The target is a toxin from Novosphingobium, and the starting binder is a nanobody, with each chain numbered sequentially.

Target sequence: MRVLEFSRAAVADLARIWRYSSANWGAQQADCYARELRYACRQLADGRKIGRMTIAQDGMFKLRSGAHMIYYRMTTKQVTVIRVLHAKQDVDRHL
Starting binder sequence: QVQLQESGGGLVQAGGSLRLSCAASGRTFSDYDIGWFRQAPGKEREFVATVGGTLGYRVYADFVKGRFTLSRDNAKNMVYLQMNSLKPEDTAVYYCGAFREFGIFDSVEDVLYWGQGTQVTVSS

Folding the sequences together gives this model.
Amino acid sequence: MRVLEFSRAAVADLARIWRYSSANWGAQQADCYARELRYACRQLADGRKIGRMTIAQDGMFKLRSGAHMIYYRMTTKQVTVIRVLHAKQDVDRHL
Amino acid sequence: QVQLQESGGGLVQAGGSLRLSCAASGRTFSDYDIGWFRQAPGKEREFVATVGGTLGYRVYADFVKGRFTLSRDNAKNMVYLQMNSLKPEDTAVYYCGAFREFGIFDSVEDVLYWGQGTQVTVSS
Repeated sequence: MRVLEFSRAAVADLARIWRYSSANWGAQQADCYARELRYACRQLADGRKIGRMTIAQDGMFKLRSGAHMIYYRMTTKQVTVIRVLHAKQDVDRHL
Repeated sequence: QVQLQESGGGLVQAGGSLRLSCAASGRTFSDYDIGWFRQAPGKEREFVATVGGTLGYRVYADFVKGRFTLSRDNAKNMVYLQMNSLKPEDTAVYYCGAFREFGIFDSVEDVLYWGQGTQVTVSS
């Protein structure tokens, strides 16, 4: 199984998502949604889910989870989550 | 409910290595994310790295640049920070801290329990 790592930008993205979700739907719902996003990241590292290659950068992959897109790089030993952005955002402008 | 104790600090030459340990007591150690922070004299405590409990993820501060590696042994209630290619600017007291699952991974304010700290001194 691959090591799961988050970039500092992805941490900031996840924190922003949690704060927005908490403000709009409460802490319990925000925790549930955040858990689903992080579990999807674990599934990528475990090889239980596979995203699609993006056209924005070589070696970058993406996976939809809920309302968000998980952008990551992958090696044989590691998955690195680079960003977690809302699925309607223009990925080329944020990558 | 969780008590943390750091060890493994010391004096080392620039370019050298140290391995810090964070020993935890408590039956729910695996439920906590464990972070390393450091504080140099006259500076605020800053984030170094975090290793996740249940999901096993890792986050590193940008200044680490691949020099530090986290590992976690839940059976022994231990987290390790392997520090390689040490520089004089790495000189600080290093603390481990326990976070709630789903807290902000790199925020001093979200740490629930701190260790006592271990001094790392890197000479030029």

Nothing here was measured in a lab: the structures are computed models, and each effect is called from a structure prediction model's own score for the interface.

## Y57R

Y57 sits in the binder's CDR2, where its aromatic ring rests against L4 and F6 on a strand of the target. This substitution replaces the ring with a long, positively charged side chain.

The design ranks far lower, and the starting binder remains the current lead. The model can no longer place residue 57 reliably, so its contacts with L4 and F6 can't be counted on. A likely reason is that arginine's charge is poorly suited to a greasy patch that tyrosine's ring can cover.

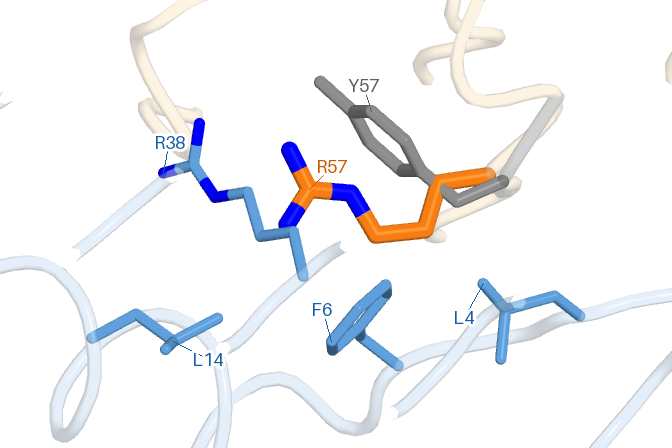
Y57R laid onto the earlier design's pose, with the old side chain in gray, the new one in orange and the target's L4, F6, L14 and R38 in blue. Dashes in these pictures mark polar contacts in a single prediction; the discussion ignores those that don't recur across predictions.

## F99L + D110S + L112A

All three positions are in the binder's CDR3, and none has a steady contact with the target. The substitutions shorten two hydrophobic side chains and remove one negative charge.

The calculation sees essentially no difference, so the current lead stays. The new residues don't reach the target either, which fits the flat result. Because the three changes were made together, small effects that cancel can't be ruled out.

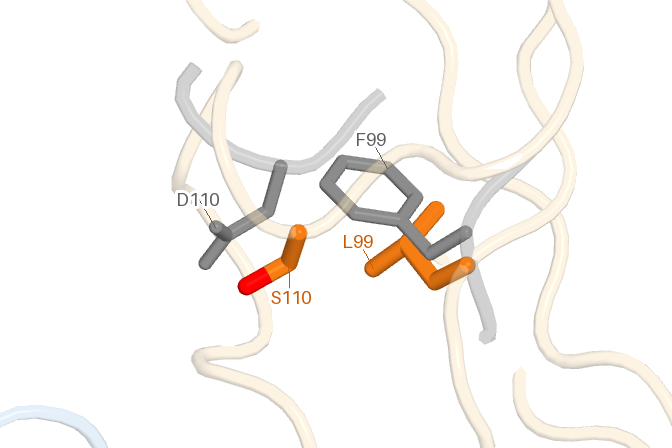
F99L and D110S in the binder's CDR3, with no target residue close enough to be drawn.

## R58W + G103D

In CDR2, R58 lies against the target's V3 and pairs backbone to backbone with L4 and F6. In CDR3, G103 only grazes the target's R38. One substitution brings in a large aromatic ring, the other a negative charge.

This pair is disfavored by the calculation, and the lead is unchanged. W58 keeps all the contacts R58 had, while D103 has no steady one. Elsewhere, Y57 gains contact with the target's R38 and F105 loses L14. These modest shifts don't clearly explain the drop, and the pair can't be separated.

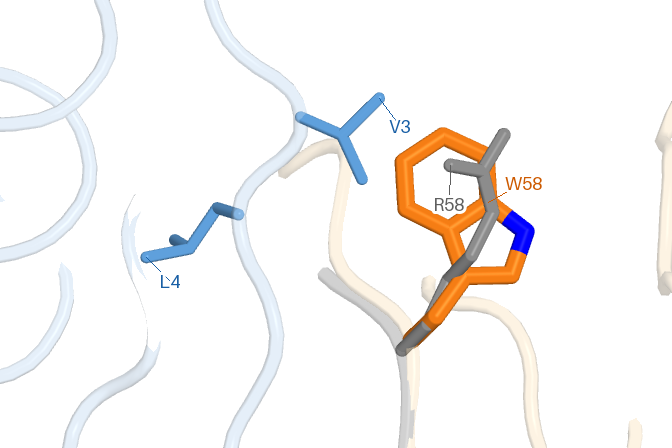
R58W in the binder's CDR2, beside the target's V3 and L4.

## L55S

L55, also in CDR2, lays its side chain against R38 and R42 on a target helix, and its backbone hydrogen-bonds to R42. Serine is smaller and polar.

The design ranks lower, and the current lead holds. Residue 55 no longer has a dependable modelled position. Serine probably offers too little hydrophobic surface to cover the carbon-rich stretches of the two arginines.

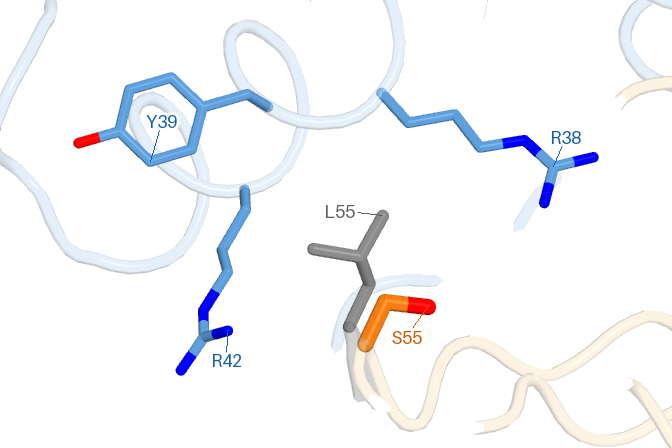
L55S in the binder's CDR2, with the target's R38, Y39 and R42.

## F99K

Here F99, the CDR3 residue without a steady target contact, is changed by itself. A hydrophobic ring gives way to a flexible, positively charged chain.

The predicted effect is positive, and F99K becomes the current lead. K99 still doesn't touch the target, so the gain isn't explained by a direct contact. The changes lie nearby: the binder's D62 now meets the target's R8, G103 forms a backbone hydrogen bond to R38, and F105 reaches F6, while F47 lets go of R8. A subtle resettling of the loop is possible, but the contacts don't prove it.

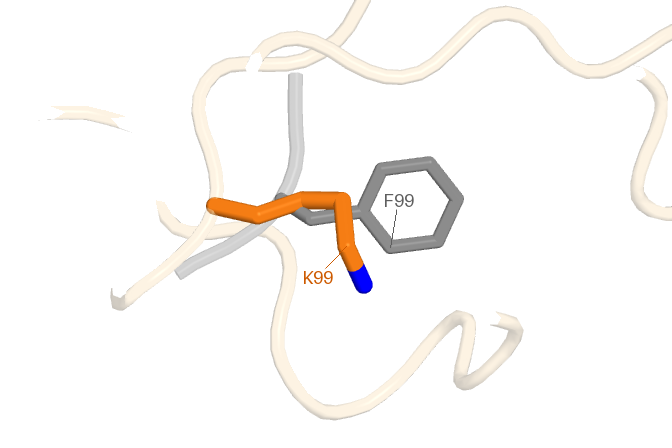
F99K in the binder's CDR3, with no target residue close enough to be drawn.

## G103L + F105L + L112A

In the lead, G103 has no side chain to offer, only its backbone hydrogen bond to the target's R38. F105 lies across F6, V11, L14 and R38, and L112 is clear of the target. The substitutions add a side chain at 103 and trim the other two.

The combination ranks higher and is carried forward as the current lead. L103 now rests on the target's W18, and L105 has no steady contact. I104 takes up a place against F6, F47 returns to R8, and F102 gains a backbone hydrogen bond to R38. The losses include a salt bridge between the binder's R100 and the target's D31. The new hydrophobic contact at 103 may help, but this trial alone can't assign the credit.

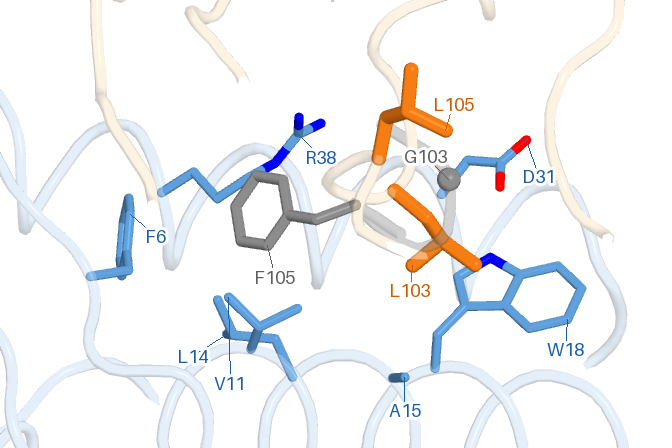
G103L and F105L in the binder's CDR3, among the target's F6, V11, L14, A15, W18, D31 and R38.

## L103A

This substitution cuts the newly introduced L103, which sits on the target's W18, back to a single methyl group.

The calculation disfavors it, and the lead stays put. A103 merely brushes the target's R38 and no longer covers W18, and the neighboring F102 loses its contact with D31. With only this residue changed, the result suggests that leucine's extra hydrophobic bulk matters here.

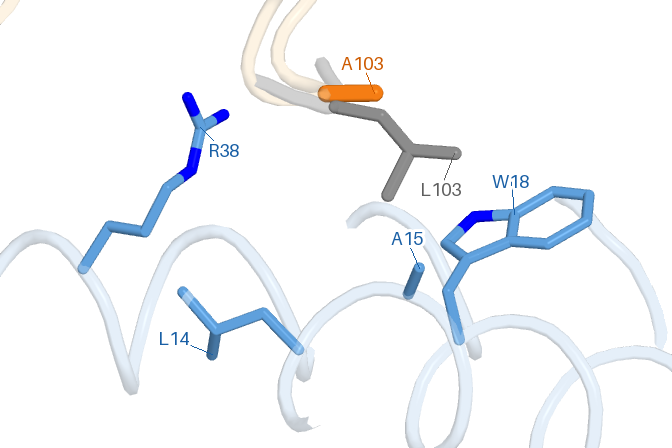
L103A in the binder's CDR3, near the target's L14, A15, W18 and R38.

## Y57W

Back in CDR2, Y57 still covers the target's L4 and F6. Tryptophan keeps the aromatic character but is larger and lacks tyrosine's hydroxyl group.

The design ranks lower, leaving the current lead in place. W57 touches the same two residues, so the contact list doesn't account for the loss. The bulkier ring may simply fit less comfortably.

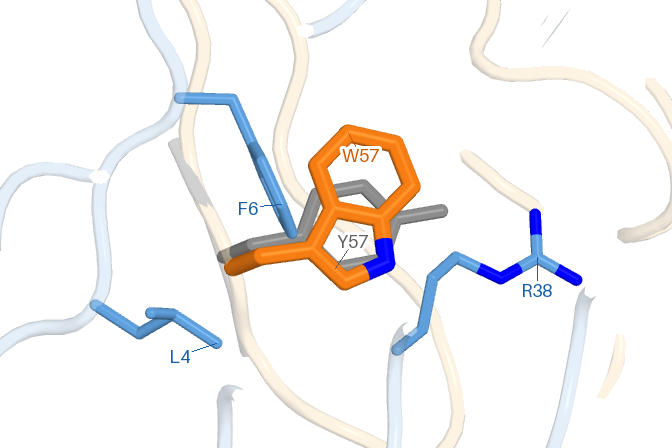
Y57W in the binder's CDR2, with the target's L4, F6 and R38.

## Y57Q + V59Q

Y57 covers L4 and F6, while V59, two residues along in CDR2, rests against V11 on a target helix. Both become glutamine, which is polar and uncharged.

The predicted effect is strongly negative, and the lead doesn't change. Neither glutamine settles into a trustworthy position. Swapping two hydrophobic contacts for polar side chains is a plausible cause, though the share of each can't be told.

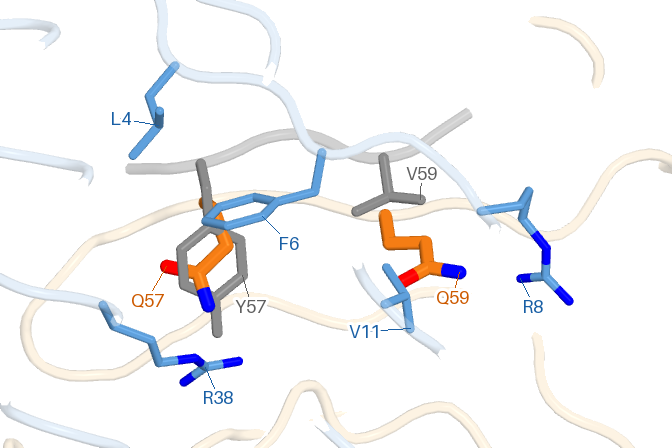
Y57Q and V59Q in the binder's CDR2, with the target's L4, F6, R8, V11 and R38.

## D106N

D106, in CDR3, forms a salt bridge with the target's R8. Asparagine has nearly the same shape but no charge.

The design ranks lower and is set aside. N106 now lies against V11, and the binder's E101 picks up a salt bridge with R38, yet neither makes up the difference in the prediction. Since size hardly changes, the lost attraction between opposite charges is the likeliest reason.

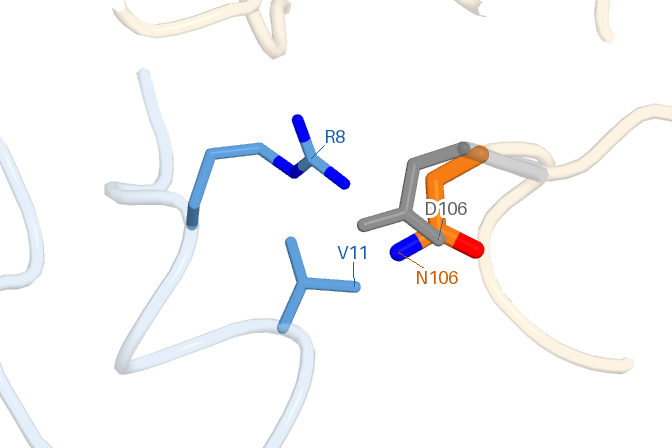
D106N in the binder's CDR3, with the target's R8 and V11.

## L55F + Y57R + F102L

Two CDR2 contacts and one in CDR3 change together. L55 covers R38 and R42, with a backbone hydrogen bond to R42. Y57 covers L4 and F6. F102 rests on the target's W18 and D31, and its backbone hydrogen-bonds to R38.

The trio is heavily disfavored by the calculation, so the lead stands. None of the three new residues has a reliable modelled pose. Y57R was already costly by itself in the starting binder and may account for much of the fall, but L55F and F102L can't be judged separately.

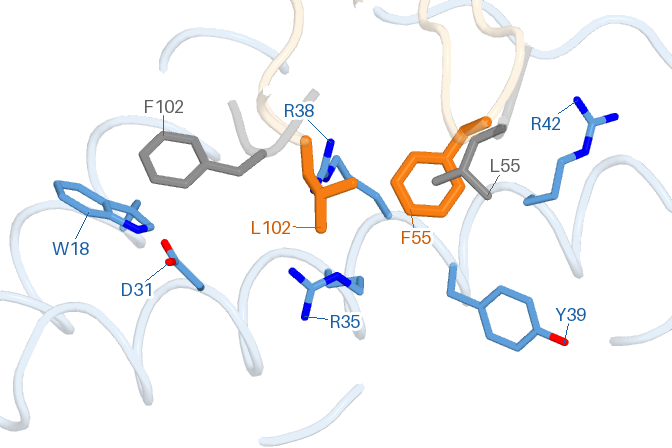
L55F and F102L laid onto the earlier design's pose, with the target's W18, D31, R35, R38, Y39 and R42.

## Y57N

Y57 changes alone once more, from a broad ring over L4 and F6 to a short, polar side chain.

The predicted effect is negative, and the current lead is kept. N57 still touches L4 and F6 and even adds a hydrogen bond to the target's R38. That bond evidently doesn't compensate in the prediction, perhaps because asparagine covers much less hydrophobic surface than tyrosine.

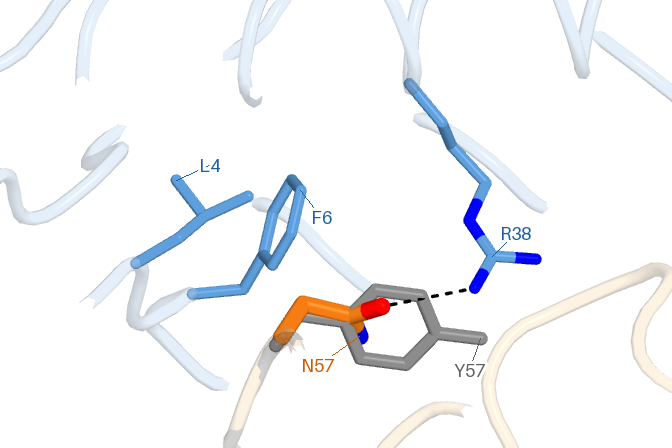
Y57N in the binder's CDR2, with the target's L4, F6 and R38.

## G56N + K99R

G56, in CDR2, comes only marginally close to the target's L4 and R42. K99, in CDR3, has no steady contact. The first substitution adds a polar side chain; the second keeps the positive charge.

This pair ranks higher and becomes the current lead. Neither new residue gains a firm contact of its own. Instead, E101 forms a salt bridge with the target's R38, and L103 makes a backbone hydrogen bond to the same residue, while F102 gives up its own bond there and its contact with D31. The added opposite-charge pairing may contribute, but which substitution prompts it is unclear.

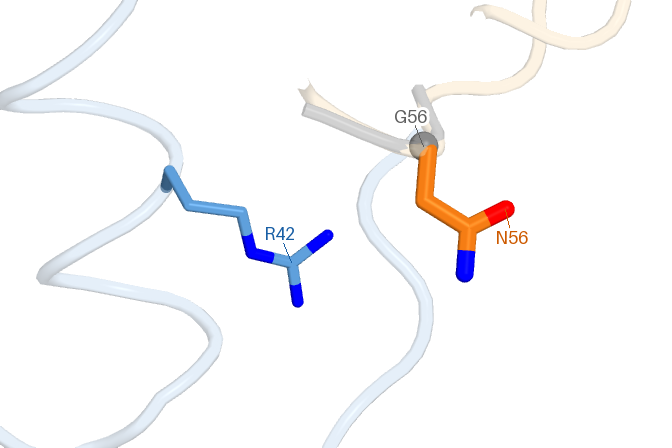
G56N in the binder's CDR2, near the target's R42.

## F102S + L103Q + I104W

Three neighbors at the tip of the CDR3 contact change at once. F102 rests on the target's W18. L103 covers A15 and W18 and has its backbone hydrogen bond to R38. I104 lies against F6, V11 and R38.

The design ranks far lower, and the lead survives. W104 spreads over F6, V11, L14 and R38, but S102 keeps only a backbone hydrogen bond to R38, and Q103 touches only W18. The salt bridge from E101 to R38 also disappears. Losing hydrophobic cover near W18 may outweigh the larger ring at 104, though the three effects are tangled.

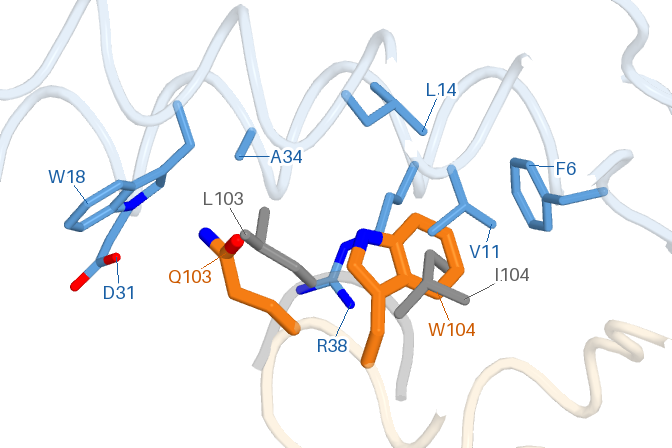
L103Q and I104W in the binder's CDR3, with the target's F6, V11, L14, W18, D31, A34 and R38.

## Y57W + L103R + I104Y

Y57 covers L4 and F6, L103 sits on A15 and W18 with a backbone hydrogen bond to R38, and I104 meets F6, V11 and R38. The substitutions bring in a larger ring, a positive charge and a polar-edged ring.

The calculation marks this one down severely, and the lead is untouched. R103 does find an opposite charge, the target's D31, and W57 adds contact with R38. But Y104 moves to A15, leaving F6 and V11, and the salt bridge from E101 to R38 is gone. One new salt bridge probably can't repay so much rearranged hydrophobic contact.

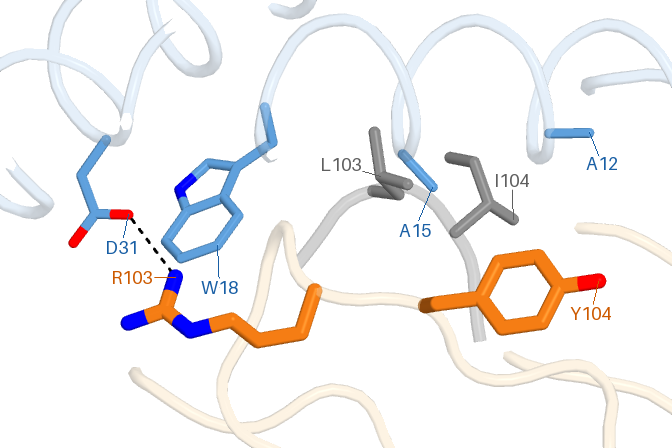
L103R and I104Y with the old binder laid onto the new pose, near the target's A12, A15, W18 and D31.

## Y57H + V59T

Y57 covers L4 and F6, while V59 now has only slight contact with the target's F6, R8 and V11. Histidine is a smaller, more polar ring, and threonine resembles valine with a hydroxyl group.

The pair ranks far lower, so nothing is carried forward. The model is unsure where either new side chain goes. Added polarity beside a hydrophobic strand is a reasonable suspect, but the two changes aren't separated.

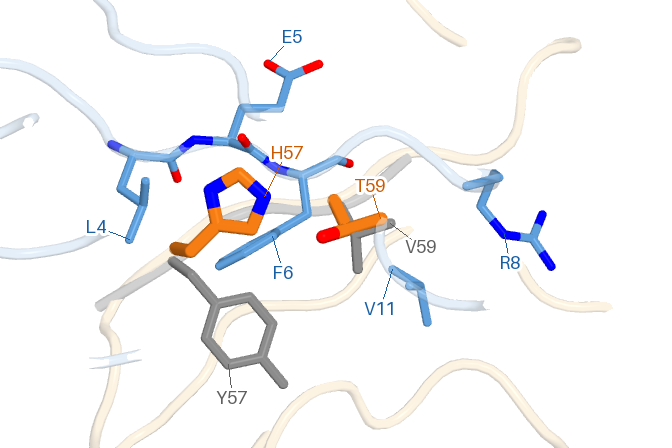
Y57H and V59T laid onto the earlier design's pose, with the target's L4, E5, F6, R8 and V11.

## L55S + L103I

L55 covers R38 and R42 and holds R42 through its backbone. L103 covers A15 and W18 and holds R38 through its backbone. One substitution is small and polar; the other only changes the branching of a hydrophobic chain.

The predicted effect is strongly negative, and the current lead remains. S55 retains the backbone hydrogen bond but not the side-chain contacts, while I103 touches W18 alone and loses its bond to R38. Serine's lack of hydrophobic bulk probably contributes, as L55S also ranked lower alone; isoleucine's part is unknown.

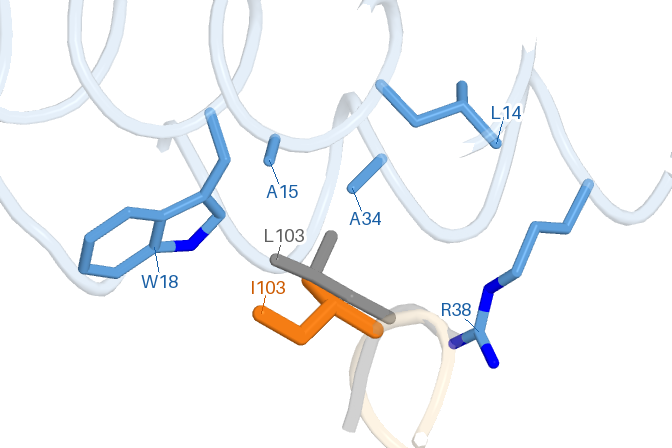
L103I in the binder's CDR3, with the target's L14, A15, W18, A34 and R38.

## D106R

D106 pairs with the target's R8 and also lies against V11. Arginine reverses its charge.

The design ranks lower, and the lead doesn't move. R106 still touches R8 and V11, but now sets one positive charge close to another. The binder's D62 forms a salt bridge with R8, which may soften the repulsion without restoring the predicted ranking.

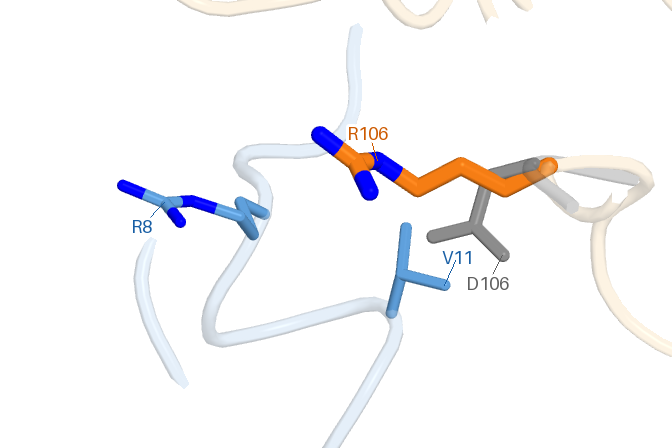
D106R in the binder's CDR3, with the target's R8 and V11.

## L103E

L103 covers the target's A15 and W18, with its backbone bonded to R38. Glutamate is similar in length but negatively charged.

The calculation strongly disfavors the substitution, and the current lead stays as it is. E103 has no dependable position in the model. Placing a charge where a hydrophobic side chain met A15 and W18 is the likely problem, even with the positively charged R38 nearby.

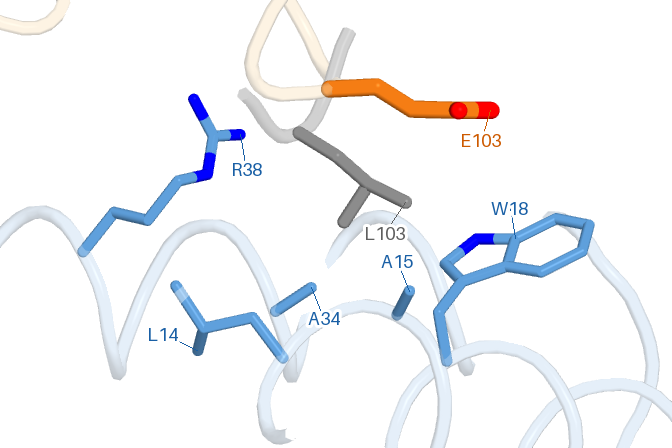
L103E laid onto the earlier design's pose, with the target's L14, A15, W18, A34 and R38.

## The final design

The overall best is the lead set by G56N + K99R. Relative to the starting binder it carries G56N, F99R, G103L, F105L and L112A, and it ranks far higher in the prediction.

Final binder sequence: QVQLQESGGGLVQAGGSLRLSCAASGRTFSDYDIGWFRQAPGKEREFVATVGGTLNYRVYADFVKGRFTLSRDNAKNMVYLQMNSLKPEDTAVYYCGARREFLILDSVEDVAYWGQGTQVTVSS

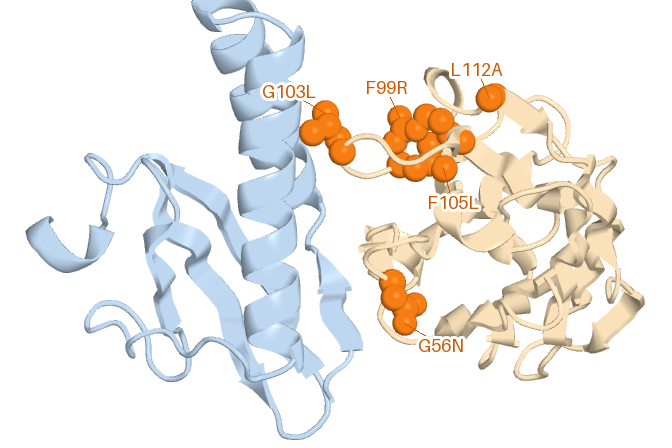
The whole final complex, with the target in pale blue, the binder in pale orange and the side chains that differ from the start as orange spheres.

## What this target wants from a binder

The predictions favor a binder that covers the target's hydrophobic surfaces and answers its arginines with negative charge.

At position 57, tyrosine over L4 and F6 outranks every replacement tried. Arginine, tryptophan and asparagine each fall short alone; glutamine and histidine do so only in combinations. Being aromatic isn't enough, and neither is touching the same residues. At 55, leucine suits the surface of R38 and R42, and serine is a poor substitute.

At 103, leucine is the best choice seen against A15 and W18. Alanine is too small and glutamate badly disfavored, while the polar, charged or branched alternatives tested in combinations also rank lower. Its neighbors F102 and I104 seem worth keeping, though their replacements were never tested alone.

At 106, aspartate opposite R8 is favored over both a neutral and a positive side chain. E101 may help in the same way at R38, but it was never changed directly.

Position 99 is a reminder that a residue can matter without touching the target: lysine improves the prediction there, for reasons the contacts leave open. The main things to avoid are polar or charged side chains over the hydrophobic patches, and positive charge facing R8.